Redesigning an antibody against a Dyella pathogenicity locus protein

The antibody covers a surface of helices and loops on the Dyella pathogenicity locus protein, joining a stretch near the start of the chain to one near its end. The sequence used may be just one domain. All structures and changes in binding here are predictions, not measurements.

Target: MEQFSDWERGCLLDVPGIGLAVVSRLEQIGICTLDQLADAEVDDVLLQISTLLGAACWRTSPQARVAVMLAVALARHSAPLASSR

Starting antibody Fv: VH: EVQLLESGGGVVQPGGSLRLSCAASGFTVIENSMNWVRQAPGRGLEWVSAIQRLIDTTYYADSVKGRFTISRDNSKNTLYLQMNSLRAEDTAVYYCAKKGLLIYLSGLYVAIAYWGQGTLVTVSS VL: DIVMTQSPLSLPVTPGEPASISCRSSQSLVRRSGNSFLDWYLQKPGQSPQLLIYLASNRYSGVPDRFSGSGSGTDFTLKISRVEAEDVGVYYCMQSVGPLPTFGQGTRLEIK

Predicted structure:
Amino acid sequence: MEQFSDWERGCLLDVPGIGLAVVSRLEQIGICTLDQLADAEVDDVLLQISTLLGAACWRTSPQARVAVMLAVALARHSAPLASSR
Amino acid sequence: EVQLLESGGGVVQPGGSLRLSCAASGFTVIENSMNWVRQAPGRGLEWVSAIQRLIDTTYYADSVKGRFTISRDNSKNTLYLQMNSLRAEDTAVYYCAKKGLLIYLSGLYVAIAYWGQGTLVTVSS
Amino acid sequence: DIVMTQSPLSLPVTPGEPASISCRSSQSLVRRSGNSFLDWYLQKPGQSPQLLIYLASNRYSGVPDRFSGSGSGTDFTLKISRVEAEDVGVYYCMQSVGPLPTFGQGTRLEIK
């Protein structure tokens, strides 16, 4: 399974509200770079993770929504420019 | 209220060792990315080391890699910098610093925003 | 390592007049958002550094609006529109685009 690099994982974890579980779930649904995450939609990510867990309540959790919103926002600010070398 | 208090500075001979402490209050050390930044007398700032929020990933400036070790003790809410094989050029005031979340109209950013008062380390023969 | 170069290194200013400090990076600091990952710090005499400007142009909480930052990519400027006595100190730019932040050499602002 592909994983975020140590630096990319660190960028996410720097943000209060983003924990190890959310980072792991992103990897489990196939998001392992900030560039991929920057292109993601929050509701789509929540749906994919809740489907993976078999736990529809996770999708409606305010804490889960905030964590995914922060992760996508961080990625949109921190990811390299598209077509980066 | 965020407060950072460094201690453990002092005078040590070249080749010696010293451990700096940074006692934190108003936040928990494990929940925040923590940094050491130093400043030699009459000189500029130099970032030294960081430890990642939540995990044990550490980063070091090349000038200290292999000699310094950053760590934390969650039960004491304290950040440490173990300094070994000290050299004259390590003489500096050492600051403990914490990243903070900054929210602005077009997004969010995490930057070093909170600093301690510093503790002086003098390496002289 | 990304090298940060400031100029001037010493800046005597008459109170009430403007001041301008330049910072140049050896590599682009721009990320996908279009933001440049450059922060400005002030260290007043006898004090710890304090954050002034983040992401090139955003003032940190409590920073007076006479301070402004501009620039993108590799060339950045900090401006003080009307220098006051309390602005004395050393100004540092710092890049945070990668895991190893680096500071400029500092610009010492003094009242002439």

HC and LC mark the antibody's heavy and light chains, and residues with neither label belong to the target. Numbering is sequential along each chain. Each round is compared with the parent, the best design so far.

Round 1 makes the change HC Leu108Arg in CDR-H3, where leucine packs against the target's Leu70, Ala73 and Leu74. The result is a much worse binder by prediction. No reliable model of the complex emerges, but a charged side chain plausibly suits this hydrophobic helix face poorly.

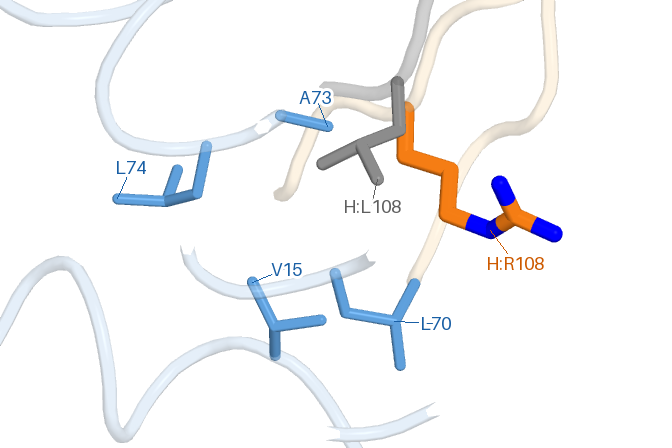
HC Leu108Arg near Leu70, Ala73 and Leu74, with the old side chain gray, the new one orange and target residues blue. Dashes in these pictures mark polar contacts in a single prediction; a bond that most other predictions lack is treated as absent in the text.

Round 2 combines HC Lys99Asn/LC Arg32Leu. The lysine, in CDR-H3, forms a salt bridge with Asp14, while the arginine, in CDR-L1, pairs with Asp35 and Asp39. The predicted binding outlook is strongly negative, and the antibody cannot be placed with confidence. Both changes remove a positive charge facing an acidic site, though their effects cannot be separated.

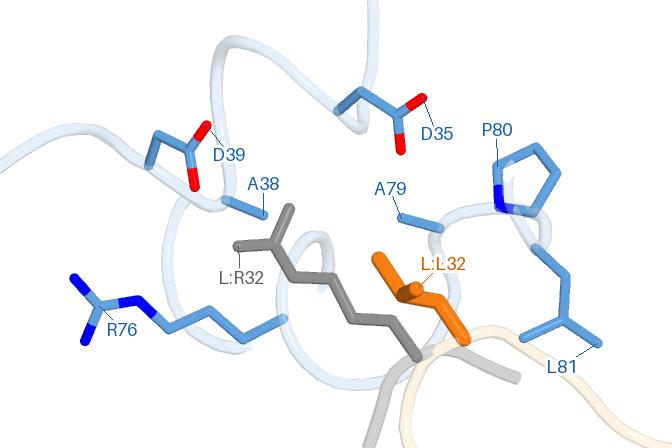
LC Arg32Leu with Asp35, Ala38, Asp39 and Ala79.

Round 3 tries HC Gly107Glu, at a CDR-H3 glycine that only grazes His77. This probably makes little difference to predicted binding, and the parent stays. The glutamate packs against His77 and hydrogen bonds to it, but HC Tyr104 and HC Ser106 lose their bonds to that residue. The loop seems to trade one contact for another.

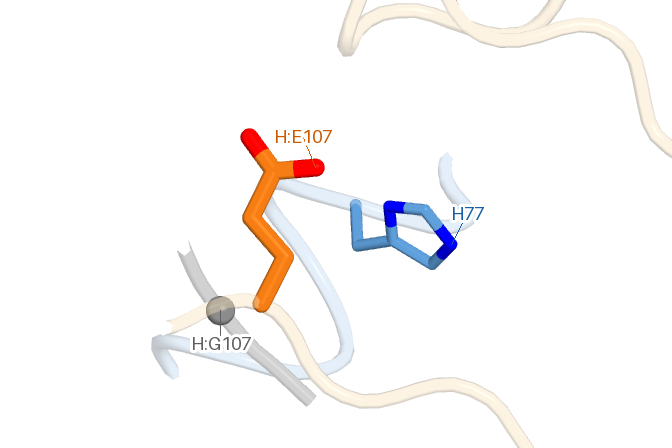
HC Gly107Glu beside His77.

Round 4 pairs HC Arg53Tyr/Ser106Tyr. The arginine, in CDR-H2, hydrogen bonds to the backbone of Leu13, Val15 and Ile18, and the serine's backbone bonds to His77. The prediction is a far worse binder, with no dependable arrangement of the complex. Tyrosine cannot reproduce arginine's fan of hydrogen bond donors, although either change could be responsible.

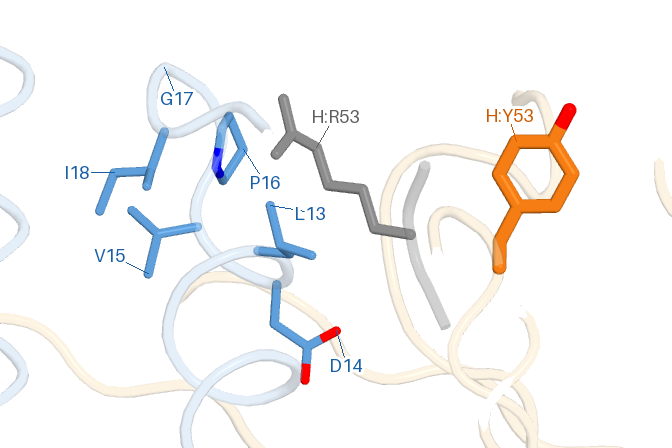
HC Arg53Tyr with the target segment from Leu13 to Ile18.

Round 5 introduces HC Tyr109His, at a CDR-H3 tyrosine with no consistent target contact. The computed outlook for binding is positive, and this design becomes the parent. The histidine packs against His77 and hydrogen bonds to it, while the backbone bond to His77 passes from HC Ser106 to HC Leu108. The smaller ring may put a polar atom where the target can use it.

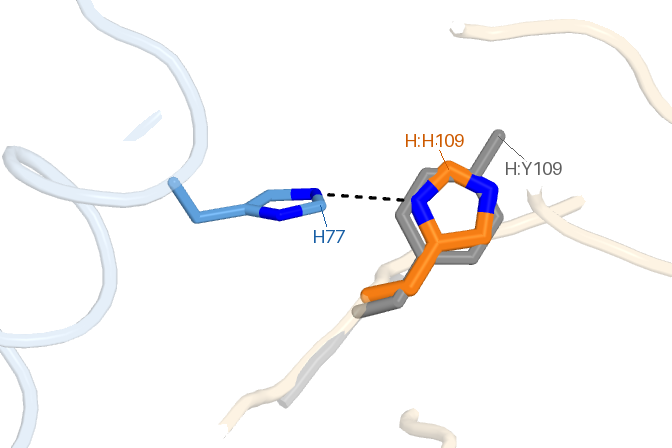
HC Tyr109His beside His77.

Round 6 tests HC Leu108Gln/LC Arg32Ile. In the new parent, the leucine packs on Leu74 and bonds through its backbone to His77, and the arginine still pairs with Asp35 and Asp39. Together the changes are expected to impair binding. Glutamine only brushes Leu70 and His77, while isoleucine packs on Arg76 and Ala79 and keeps a backbone bond to Ala79 but forms no salt bridges. Lost packing, lost charge or both could explain the decline.

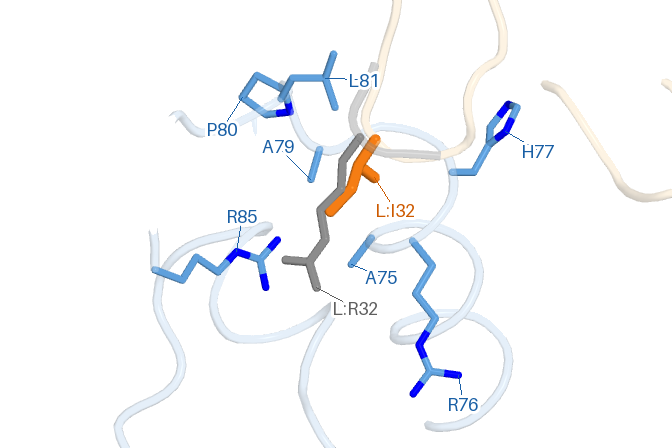
LC Arg32Ile with Arg76, His77 and Ala79.

Round 7 makes LC Ser33Gly in CDR-L1, where serine rests against His77 and hydrogen bonds to its backbone. Essentially no change in binding is predicted, so the parent keeps its serine. Glycine makes only a glancing contact with Arg76, but HC Leu108 regains Leu70 and HC Val110 regains Val15, which may offset the loss.

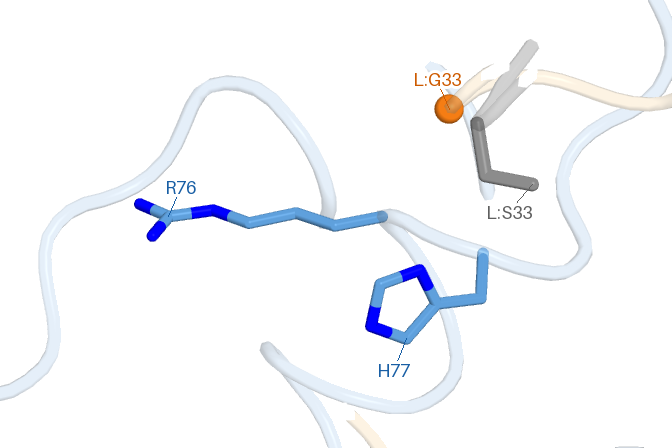
LC Ser33Gly with Arg76 and His77.

Round 8 tries HC Arg53His, replacing the arginine that bonds to the backbone of Leu13, Val15 and Ile18. The modelled binding outlook is sharply negative, and no trustworthy structure results. This time the change stands alone, so it points to the arginine itself. Histidine is shorter and mostly neutral, and presumably cannot span the same backbone oxygens.

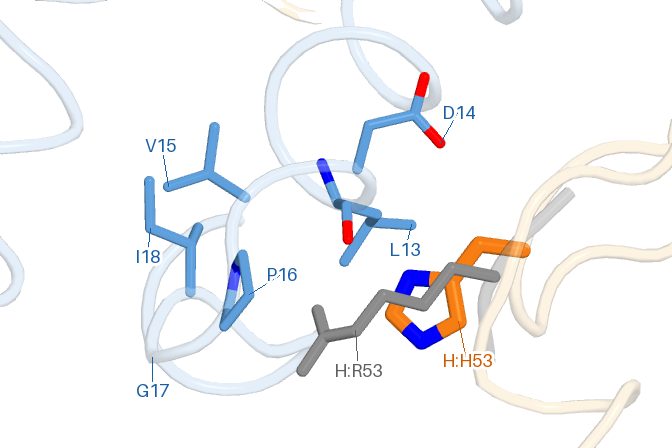
HC Arg53His with Leu13, Val15, Pro16 and Ile18.

Round 9 introduces LC Val97Pro in CDR-L3, where valine lightly touches Trp7. The change is predicted to weaken binding. Proline touches Trp7 just as lightly, and the contacts offer no clear explanation.

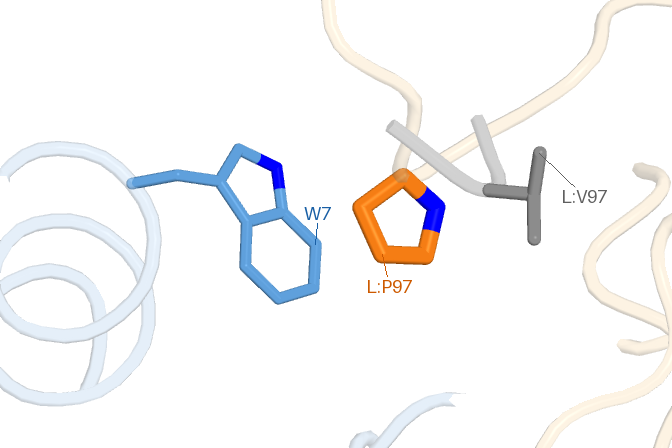
LC Val97Pro near Trp7.

Round 10 tests LC Phe37Leu, at a CDR-L1 phenylalanine that packs on His77. It gives a better binder by prediction and is carried forward. Leucine keeps that contact, HC Leu108 and LC Arg31 now pack on His77 too, and HC Leu108 recovers Ala73. Some hydrogen bonds are lost, but the smaller side chain may let its neighbors settle around the target helix.

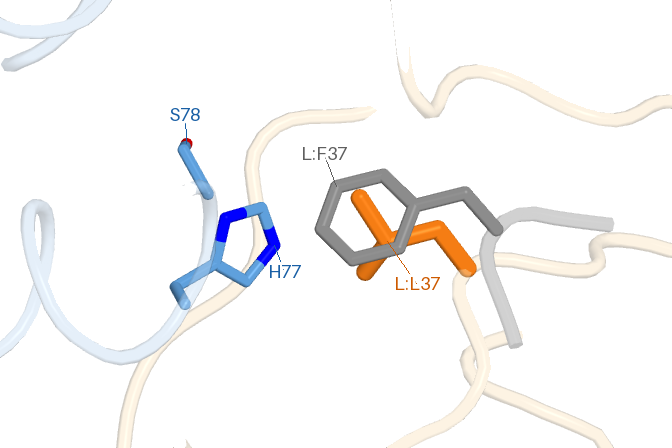
LC Phe37Leu with His77 and Ser78.

Round 11 combines LC Leu37Phe/Leu100Ile, restoring phenylalanine beside His77 and altering a CDR-L3 leucine that has no lasting target contact. The outlook for predicted binding is strongly negative. Phenylalanine packs on His77, but HC Leu108 and LC Arg31 no longer do, reversing their gains from round 10. The isoleucine makes no stable contact either, yet an indirect effect from it cannot be excluded.

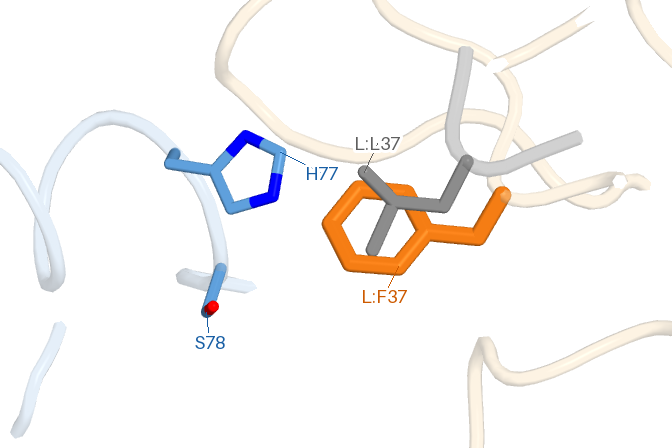
LC Leu37Phe with His77 and Ser78.

Round 12 makes HC Lys99Arg, at the lysine that forms a salt bridge with Asp14. This is expected to impair binding. Arginine keeps the charge but hardly reaches Asp14, suggesting that the bridge also depends on side-chain size and shape.

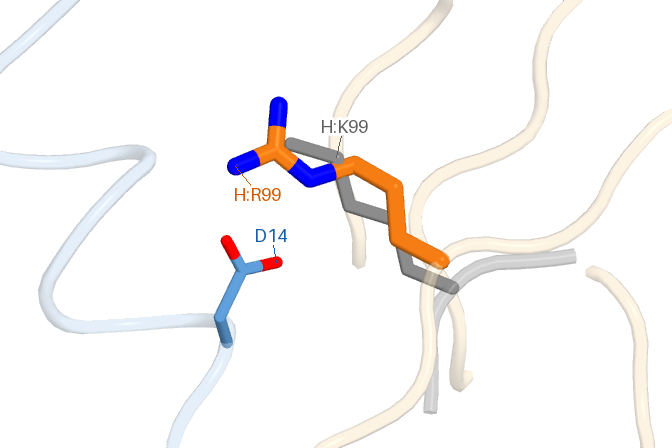
HC Lys99Arg near Asp14.

Round 13 tries HC Arg53Leu, where the parent packs on Leu13 and bonds to the backbone of Leu13, Val15 and Ile18. The computed result is a worse binder. Leucine makes no persistent contact, and although HC Leu54 picks up Leu13, HC Ser33 and HC Gln52 lose hydrogen bonds to Asp14 and Gly10. The arginine appears to hold its neighbors in place as well.

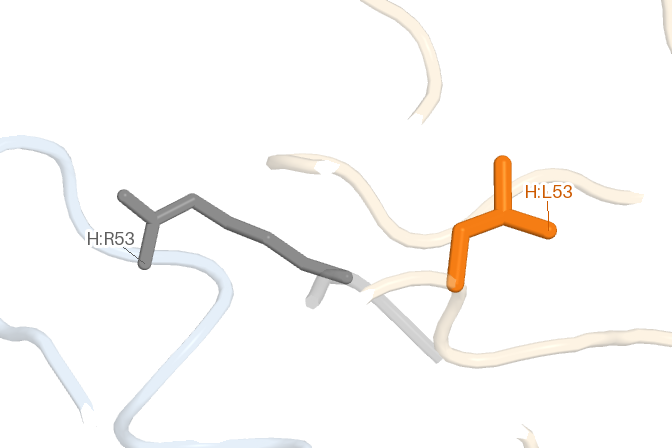
HC Arg53Leu, with the old binder laid onto the new pose and no target residue near enough to draw.

Round 14 pairs HC Tyr104Phe/LC Gly98Phe. The tyrosine by now has no regular target contact, and the glycine, in CDR-L3, just skims Trp7. The predicted binding outlook is positive, and both changes enter the parent. LC Phe98 packs on Gly10, Cys11 and Asp14 and bonds through its backbone to Trp7, while HC Phe104 makes no consistent contact. Covering this helix surface is a plausible source of the gain, but neither change is tested alone.

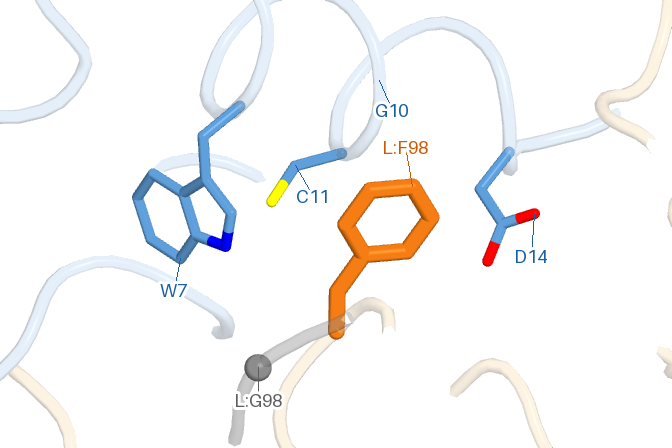
LC Gly98Phe with Trp7, Gly10, Cys11 and Asp14, the old binder laid onto the new pose.

Round 15 introduces HC Ser33Arg in CDR-H1, where serine hydrogen bonds to Asp14. The change probably impairs binding, according to the prediction. Arginine packs on Asp14 and forms a salt bridge with it, so the contacts alone do not explain the decline. A bulky second positive charge may be unwelcome where HC Lys99 already serves the same aspartate.

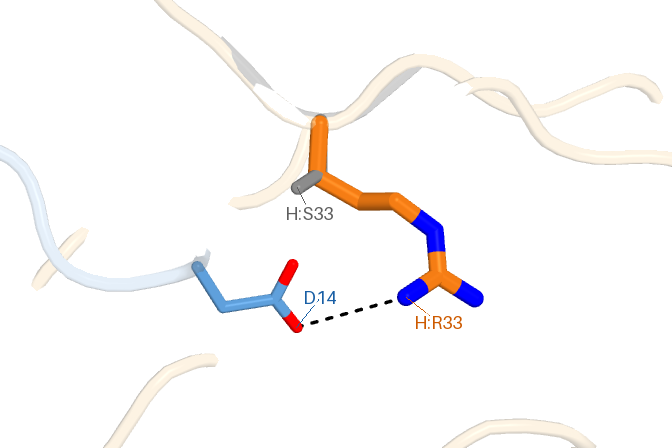
HC Ser33Arg beside Asp14.

Round 16 tests HC Lys99Tyr, at the lysine paired with Asp14. A much worse binder is predicted. Tyrosine holds no steady contact, HC Leu101 loses Val15 and LC Phe98 loses Asp14. As with arginine here, the salt bridge disappears, and the neutral ring seems to disturb nearby packing too.

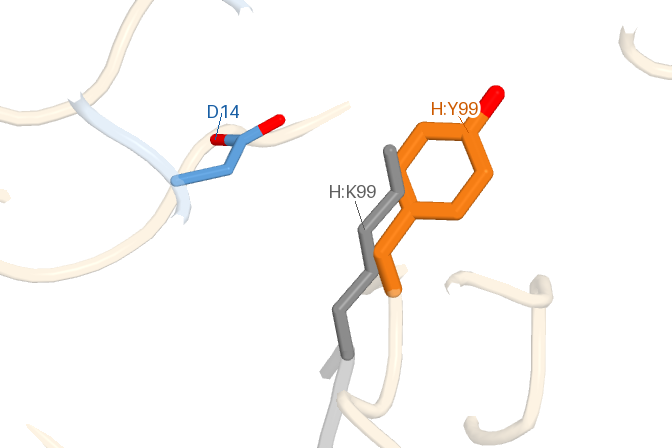
HC Lys99Tyr near Asp14.

The best design is the one from round 14, carrying HC Tyr104Phe/Tyr109His and LC Phe37Leu/Gly98Phe. It is predicted to bind far better than the starting antibody, with a confidently modelled interface.

Final antibody Fv: VH: EVQLLESGGGVVQPGGSLRLSCAASGFTVIENSMNWVRQAPGRGLEWVSAIQRLIDTTYYADSVKGRFTISRDNSKNTLYLQMNSLRAEDTAVYYCAKKGLLIFLSGLHVAIAYWGQGTLVTVSS VL: DIVMTQSPLSLPVTPGEPASISCRSSQSLVRRSGNSLLDWYLQKPGQSPQLLIYLASNRYSGVPDRFSGSGSGTDFTLKISRVEAEDVGVYYCMQSVFPLPTFGQGTRLEIK

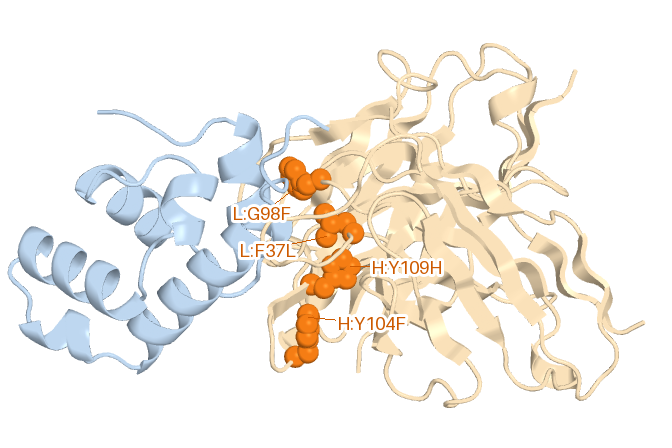
The final complex, with the target pale blue, the antibody pale orange and side chains that differ from the start as orange spheres.

Near the start of the target chain, the predictions favor lysine at HC 99 and a small hydrogen bonding serine at HC 33, both facing Asp14. They favor arginine at HC 53 for the backbone of Leu13, Val15 and Ile18. Phenylalanine at LC 98 appears to suit the surface around Gly10 and Cys11, though that evidence comes from a paired change.

At the other end, the predictions favor a hydrophobic leucine at HC 108 against Leu70, Ala73 and Leu74, with histidine at HC 109 and leucine at LC 37 around His77. Arginine at LC 32 matches Asp35 and Asp39, although it is never replaced alone. Glutamate at HC 107 and glycine at LC 33 are tolerated without benefit.

The predictions argue against replacing HC Arg53 or HC Lys99, putting charge on the hydrophobic helix face, placing arginine at HC 33 or introducing proline at LC 97. They favor side chains that fit alongside their neighbors, since an extra hydrogen bond or salt bridge does not by itself ensure better modelled binding.